A helical minibinder against a spider mite lipid-recognition protein

A tryptophan sits in a surface loop of our target, followed by a leucine and two prolines. Beside it lies a valine-rich hairpin, and together they form a largely hydrophobic site. The target is an MD-2-related lipid-recognition domain-containing protein from the spider mite family, Tetranychidae. Every structure here is modelled, and every effect on binding comes from a calculation rather than an experiment.

Here is the target: MIRTIAILALFVACTQARNISFTNCSPTGKINWVTVDPCDAEPCTFQPGELVTVEGELVSETGSAGPTLIVEVKVVGVWVTYPGLDSDACKYLTCPLKANVVTPFKISLTTLAWLPPMSTEIRFQLKGSDGSQYNCAQADIKIA

And here is the starting binder, 65 residues long: NEQEEFYRQIPEAIERIMQRSGSLSAEQQAQLERFIRWMEENGMKGAERYYRRFKRFLRRARRRQ

Here is the predicted structure of the unmutated complex.
């Protein structure tokens, strides 16, 4: 008898992540690719309270022992910091951050449940302790 | 809490825009108006004090100061 559970696990793993288009908003940093899970189509649409996983690879021109992650959502034309996310980027990538080395990252966050349905933008920034920007990616999203 | 941390940022940022530019753009006003309507339809979801501030900002923006 064929193992139905194995087939279902492969189906779920293969069908929900999406490589997305994004804007590099850093003058010096590079982001090689980004995938978002779940994402059925761009712009990715997220349900309130949904767990979202963002993966990719970045290259920073600057090394850092303790880079900081800042996530922002545009609301009424202004960037607002996404609350409740640990700003210690070492939770999402291997530290120390090495200059000019391809560095994988994986970030999980929960969609805010107390925002109106809207089309907007989200911005992920990697920063040093002095506030200097290492990497920046921006993408269009929808909140359902 | 997280909701308060998020909502507190919005009036502070809007005030800075209005101080620098004198008003909100048409797109910013439209988004603020949509946000206000959503809060009215959904019972404010713990953000009643911010609702009043949002309405005041929209009135100020419409007057062009």

The binder's first helix lays F6 between the target's hairpin, around V75 to V80, and the loop bearing W114. Binder Y7 hydrogen-bonds to the backbone of W114, and binder Q9 to target T81. From the second helix, Q31 and L32 meet target V76, while F35 and W38 cover the tryptophan loop. Each candidate is built on the incumbent, the leading design at that point, and compared with it.

We begin with E2A, which is predicted to be tolerated. Near the start of the first helix, the glutamate touches target P83 and G84, while alanine touches P83 and W114. The long acidic side chain seems dispensable, but with no gain the starting design stays.

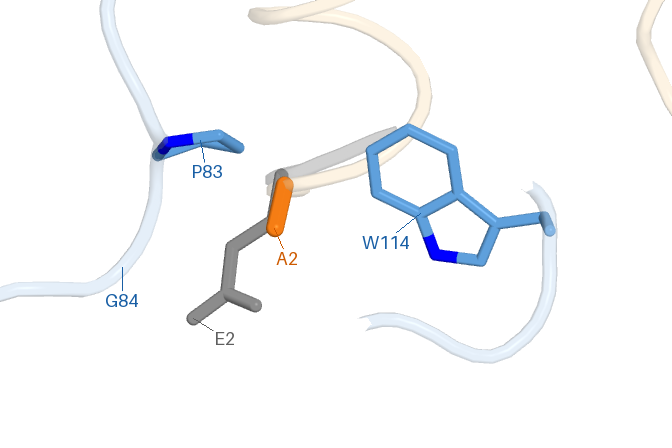
E2A beside target P83, G84 and W114, with the old side chain gray, the new one orange and target residues blue, as in all the close-ups. The close-ups each come from a single predicted structure, whose polar contacts are dashed; only those that persist from model to model count as bonds in the text.

With E48A, computed binding goes up sharply. This position is in the third helix, and neither side chain makes a lasting contact with the target. Elsewhere, binder F6 reaches target V73 and binder Q28 hydrogen-bonds to the backbone of V76, while binder E2 and I14 lose contacts. Alanine suits helices and might steady the fold, but the local contacts do not explain the gain. This candidate becomes the incumbent.

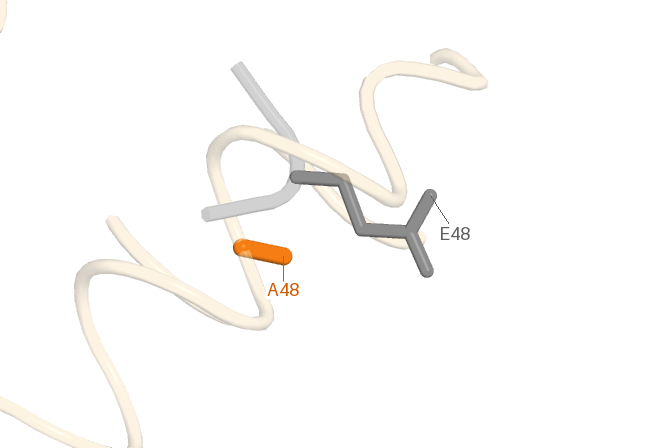
E48A, with no target residue near enough to be drawn.

Next come E2A, Y7F and W38Y together, and predicted affinity falls steeply. Phenylalanine at 7 still lies against target W114 but lacks the hydroxyl for the backbone hydrogen bond. Tyrosine at 38 keeps the loop contacts and forms its own bond to that backbone, and position 2 shifts from W114 to P83. The new bond apparently fails to compensate, though we cannot divide the blame.

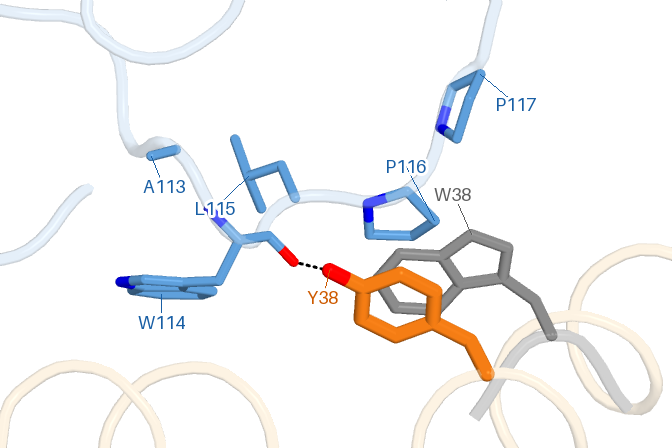
W38Y against target A113 through P117.

The combination of F6M, I17T and W38F leaves computed binding about level. Methionine keeps most of the hydrophobic contacts of F6, losing target V73. The smaller threonine only grazes V78, and phenylalanine at 38 covers W114 through P116 and adds P117. Nonpolar replacements at 6 and 38 seem workable in this company, and the incumbent stays.

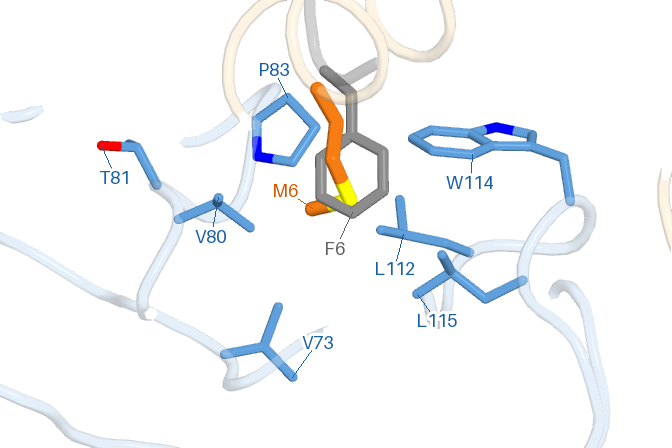
F6M among target V73, V80, P83, L112, W114 and L115.

A13Y is disfavored by the calculation. Alanine, in the first helix, touches target V78, and tyrosine extends along the strand to W79 and V80. So added contact is no guarantee of a gain. Perhaps a bulky ring here disturbs how the helix sits on the hairpin.

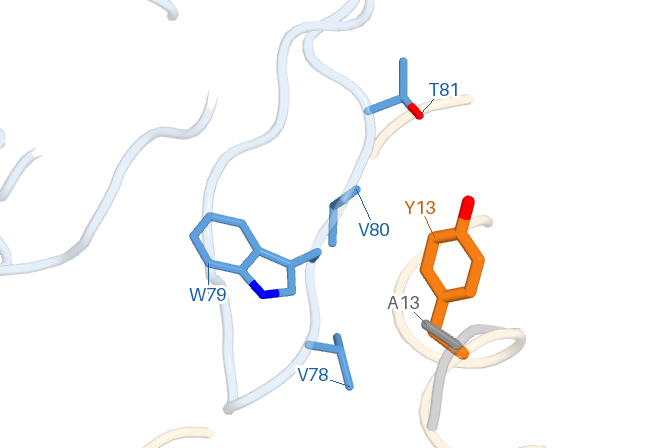
A13Y alongside target V78, W79, V80 and T81.

W38G is predicted to impair binding severely. The indole covers target W114, L115 and P116, whereas glycine hardly reaches the loop, and binder F6 also loses V73 and W114. The likely cost is a large hydrophobic surface, possibly compounded by glycine's tendency to loosen a helix.

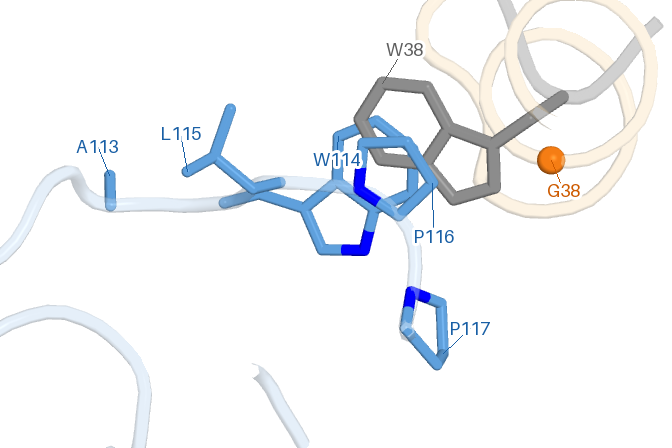
W38G opposite target A113 through P117.

When Y7F, I10L and Q31E are combined, computed binding goes down. Position 7 again loses its hydrogen bond to target W114. Leucine at 10 keeps V75 and V80 and adds V76, and at 31 the backbone hydrogen bond moves from G77 to V76. The missing hydroxyl is now a repeated suspect, although a new charge beside a nonpolar loop could also matter.

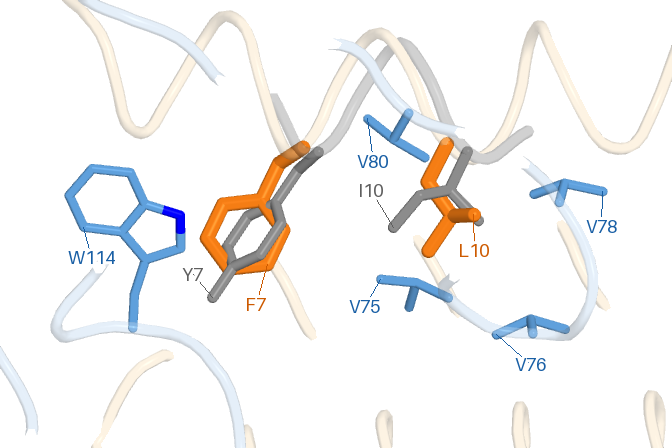
I10L and Y7F with target V75, V76, V78, V80 and W114.

E2A returns alone, now on the E48A background, and predicted affinity holds steady. Glutamate and alanine both touch target W114, so this edge of the interface again seems indifferent to the charge. The substitution is not kept.

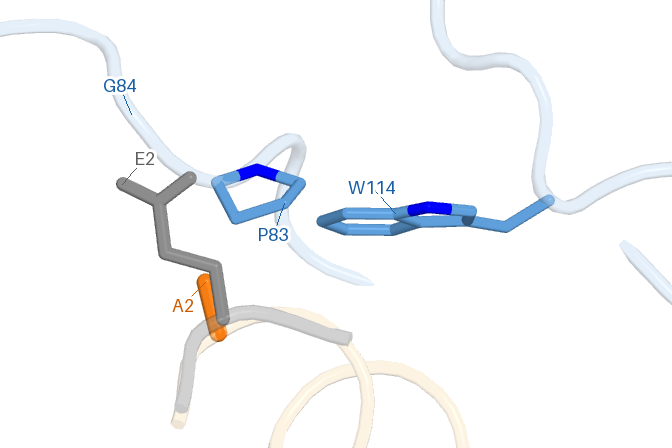
E2A near target P83, G84 and W114.

The pair Q3Y and Q28S is predicted to be damaging. Tyrosine at 3 touches target W114, just as glutamine does. In the second helix, Q28 rests on V76 and hydrogen-bonds to its backbone, but the shorter serine only brushes V76 and G77. That lost reach is a plausible cause, though it is not tested alone.

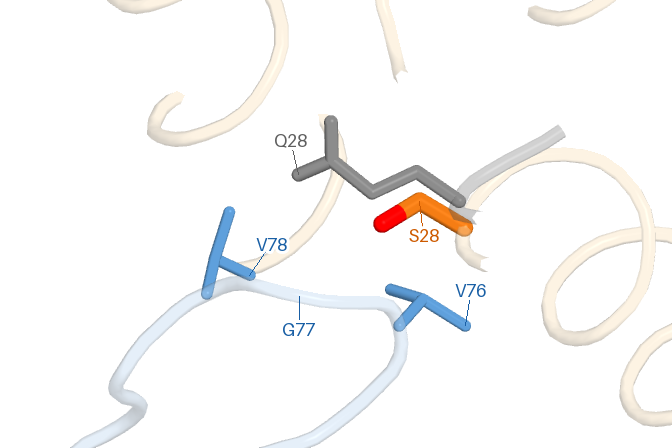
Q28S facing target V76, G77 and V78.

With A13W and W38M, computed binding drops a long way. Tryptophan at 13, for all its size, touches only target V78, as alanine does. Methionine at 38 leaves W114, L115 and P116 for M118, and binder Y7 loses its hydrogen bond. The binder appears to slip along the loop, and either substitution could contribute.

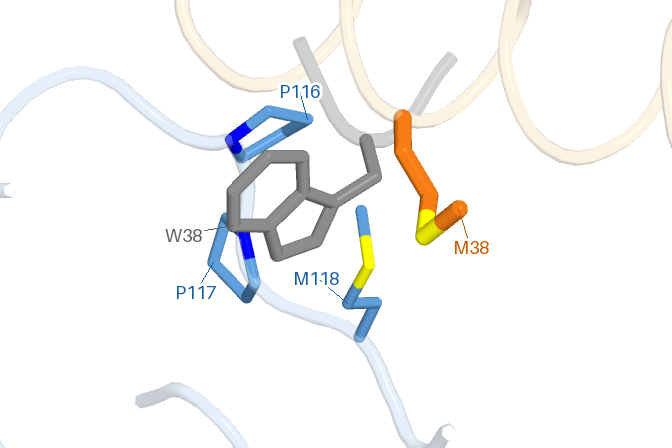
W38M near target P116, P117 and M118, with the old binder laid onto the new pose.

F6M, A13D and Q31E together are strongly disfavored by the calculation. The binder can no longer be placed reliably, so we have no new contacts to read. In the incumbent, these positions meet the hydrophobic patch around target V80 and L115, the strand at V78, and the turn at V76 and G77. Aspartate is a poor helix former, which may matter, but no single cause is established.

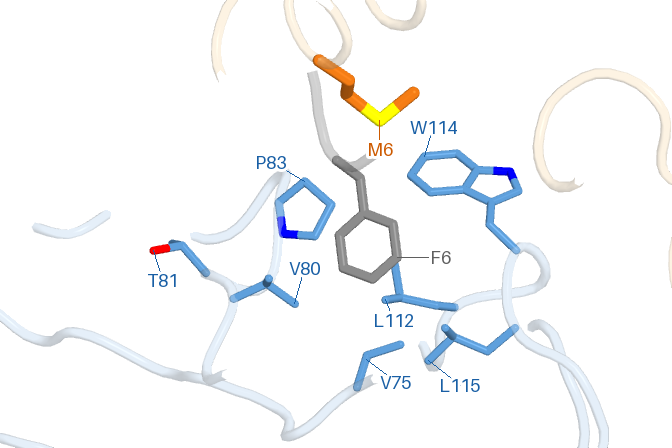
F6M among target V75, V80, P83, L112, W114 and L115, with the variant laid onto the earlier design's pose.

For Q28M with L32H, predicted affinity falls heavily. Methionine cannot make the glutamine's side-chain hydrogen bond to target V76 and lies against G77 instead. The more polar histidine scarcely meets V76, where leucine makes a hydrophobic contact. Both changes seem to loosen the second helix's hold on the hairpin tip.

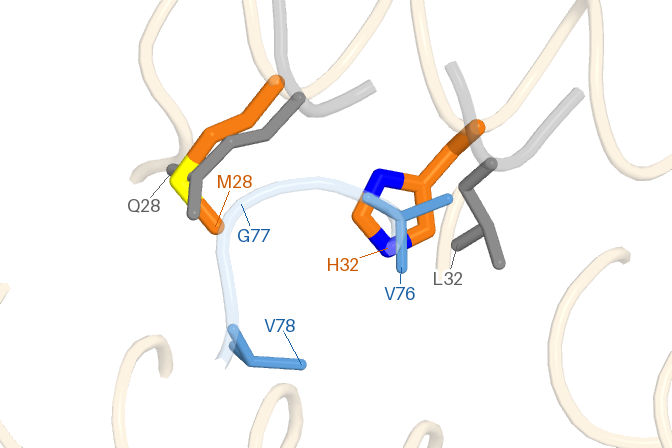
Q28M and L32H around target V76, G77 and V78.

L32I alone is predicted to be highly damaging. Both isomers touch target V76, although binder I17 loses V78 in the variant. The contacts hardly explain so large an effect. Isoleucine branches closer to the backbone and is less comfortable in a helix, so this position may need leucine's particular shape.

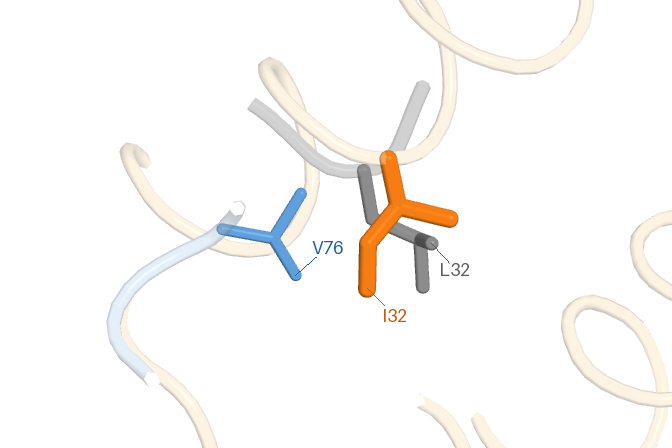
L32I next to target V76.

Now E2A is paired with R34Y, and computed binding goes up. Position 2 stays against target W114. Arginine at 34, in the second helix, has no persistent partner, whereas tyrosine rests on P116 and hydrogen-bonds to the backbone of P117. Aromatic rings pair well with proline, and since E2A alone is neutral on this background, the tyrosine probably supplies the gain. Both substitutions enter the new incumbent.

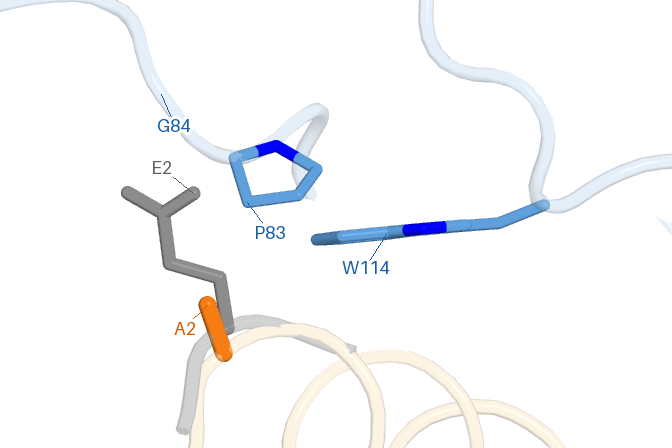
E2A with target P83, G84 and W114.

I10Y with Y34F sends predicted affinity far down, and the modelled complex becomes too uncertain to yield contacts. In the incumbent, I10 nestles among target V75, V76 and V80, where tyrosine may be too large. Phenylalanine at 34 lacks the hydroxyl presumably used to bond to P117. Either could be responsible.

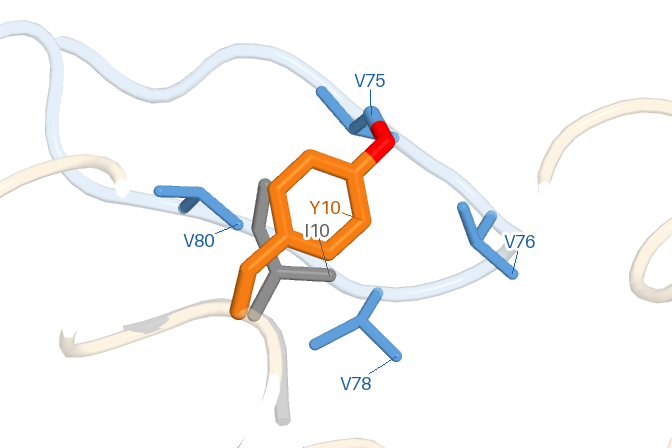
I10Y by target V75, V76, V78 and V80.

R62I makes no appreciable difference to computed binding. Near the end of the third helix, neither arginine nor isoleucine engages the target, though the contact between binder L32 and target V76 drops out. The incumbent is retained.

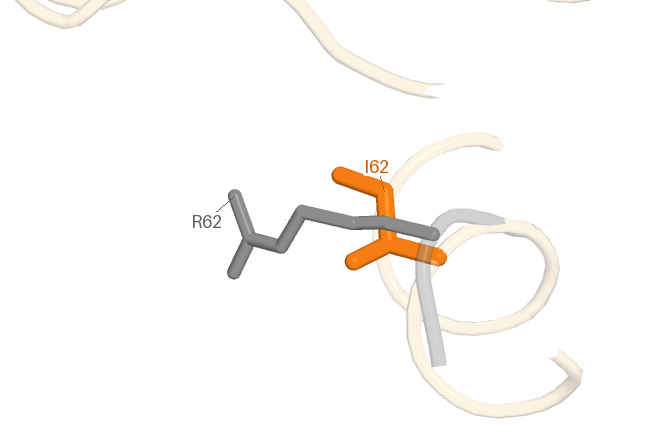
R62I, with no target residue within drawing range.

A13E, I14L and F35L together are predicted to improve binding. Glutamate at 13 keeps the contact with target V78, perhaps through its nonpolar stem, so an acid is not excluded here. Leucine at 14 keeps V76 but loses V78, and leucine at 35 keeps P116 but loses V75 and L115. Meanwhile binder F6 picks up V75 and binder I10 picks up V78. The helices may be settling into a better fit, but the credit belongs to the group, and all three are carried forward.

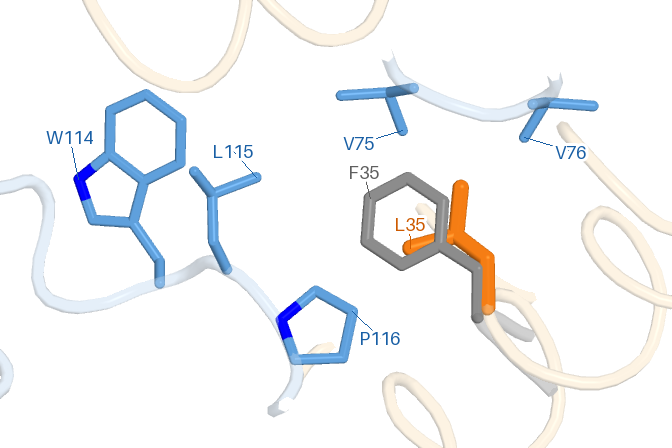
F35L between target V75 and V76 and the loop from W114 to P116.

That last candidate is the best overall. It carries E2A, A13E, I14L, R34Y, F35L and E48A, its modelled interface is confident, and its predicted binding is far better than the starting design's.

Here is its sequence: NAQEEFYRQIPEELERIMQRSGSLSAEQQAQLEYLIRWMEENGMKGAARYYRRFKRFLRRARRRQ

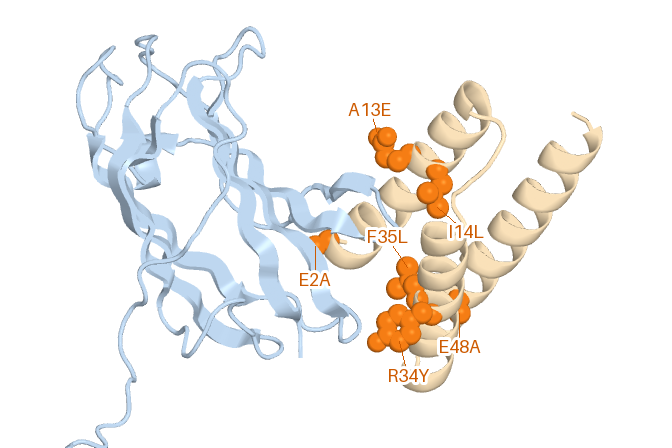
The final complex, with the target pale blue, the binder pale orange and the side chains that differ from the start shown as orange spheres.

So what does this target want? The predictions favor hydrophobic cover over both the hairpin and the tryptophan loop, edged with hydrogen bonds to the target's backbone. On the binder, that means a large nonpolar side chain at 6, isoleucine at 10 among the valines, leucine at 32 against target V76, and tryptophan, or possibly phenylalanine, at 38 over W114 through P117. Tyrosines at 7 and 34 bond to the loop, and glutamines at 9, 28 and 31 bond to the hairpin, though none of these bonds is tested in isolation. Alanine is favored at 48, away from the site, as is glutamate at 13 together with leucines at 14 and 35, while positions 2 and 62 accept the changes tried.

The calculations argue against glycine at 38, isoleucine at 32 and tyrosine at 13. Less certainly, because the evidence comes from combinations, they discourage removing the hydroxyl at 7 or 34, replacing the glutamine at 28 or 31, and putting a large ring at 10.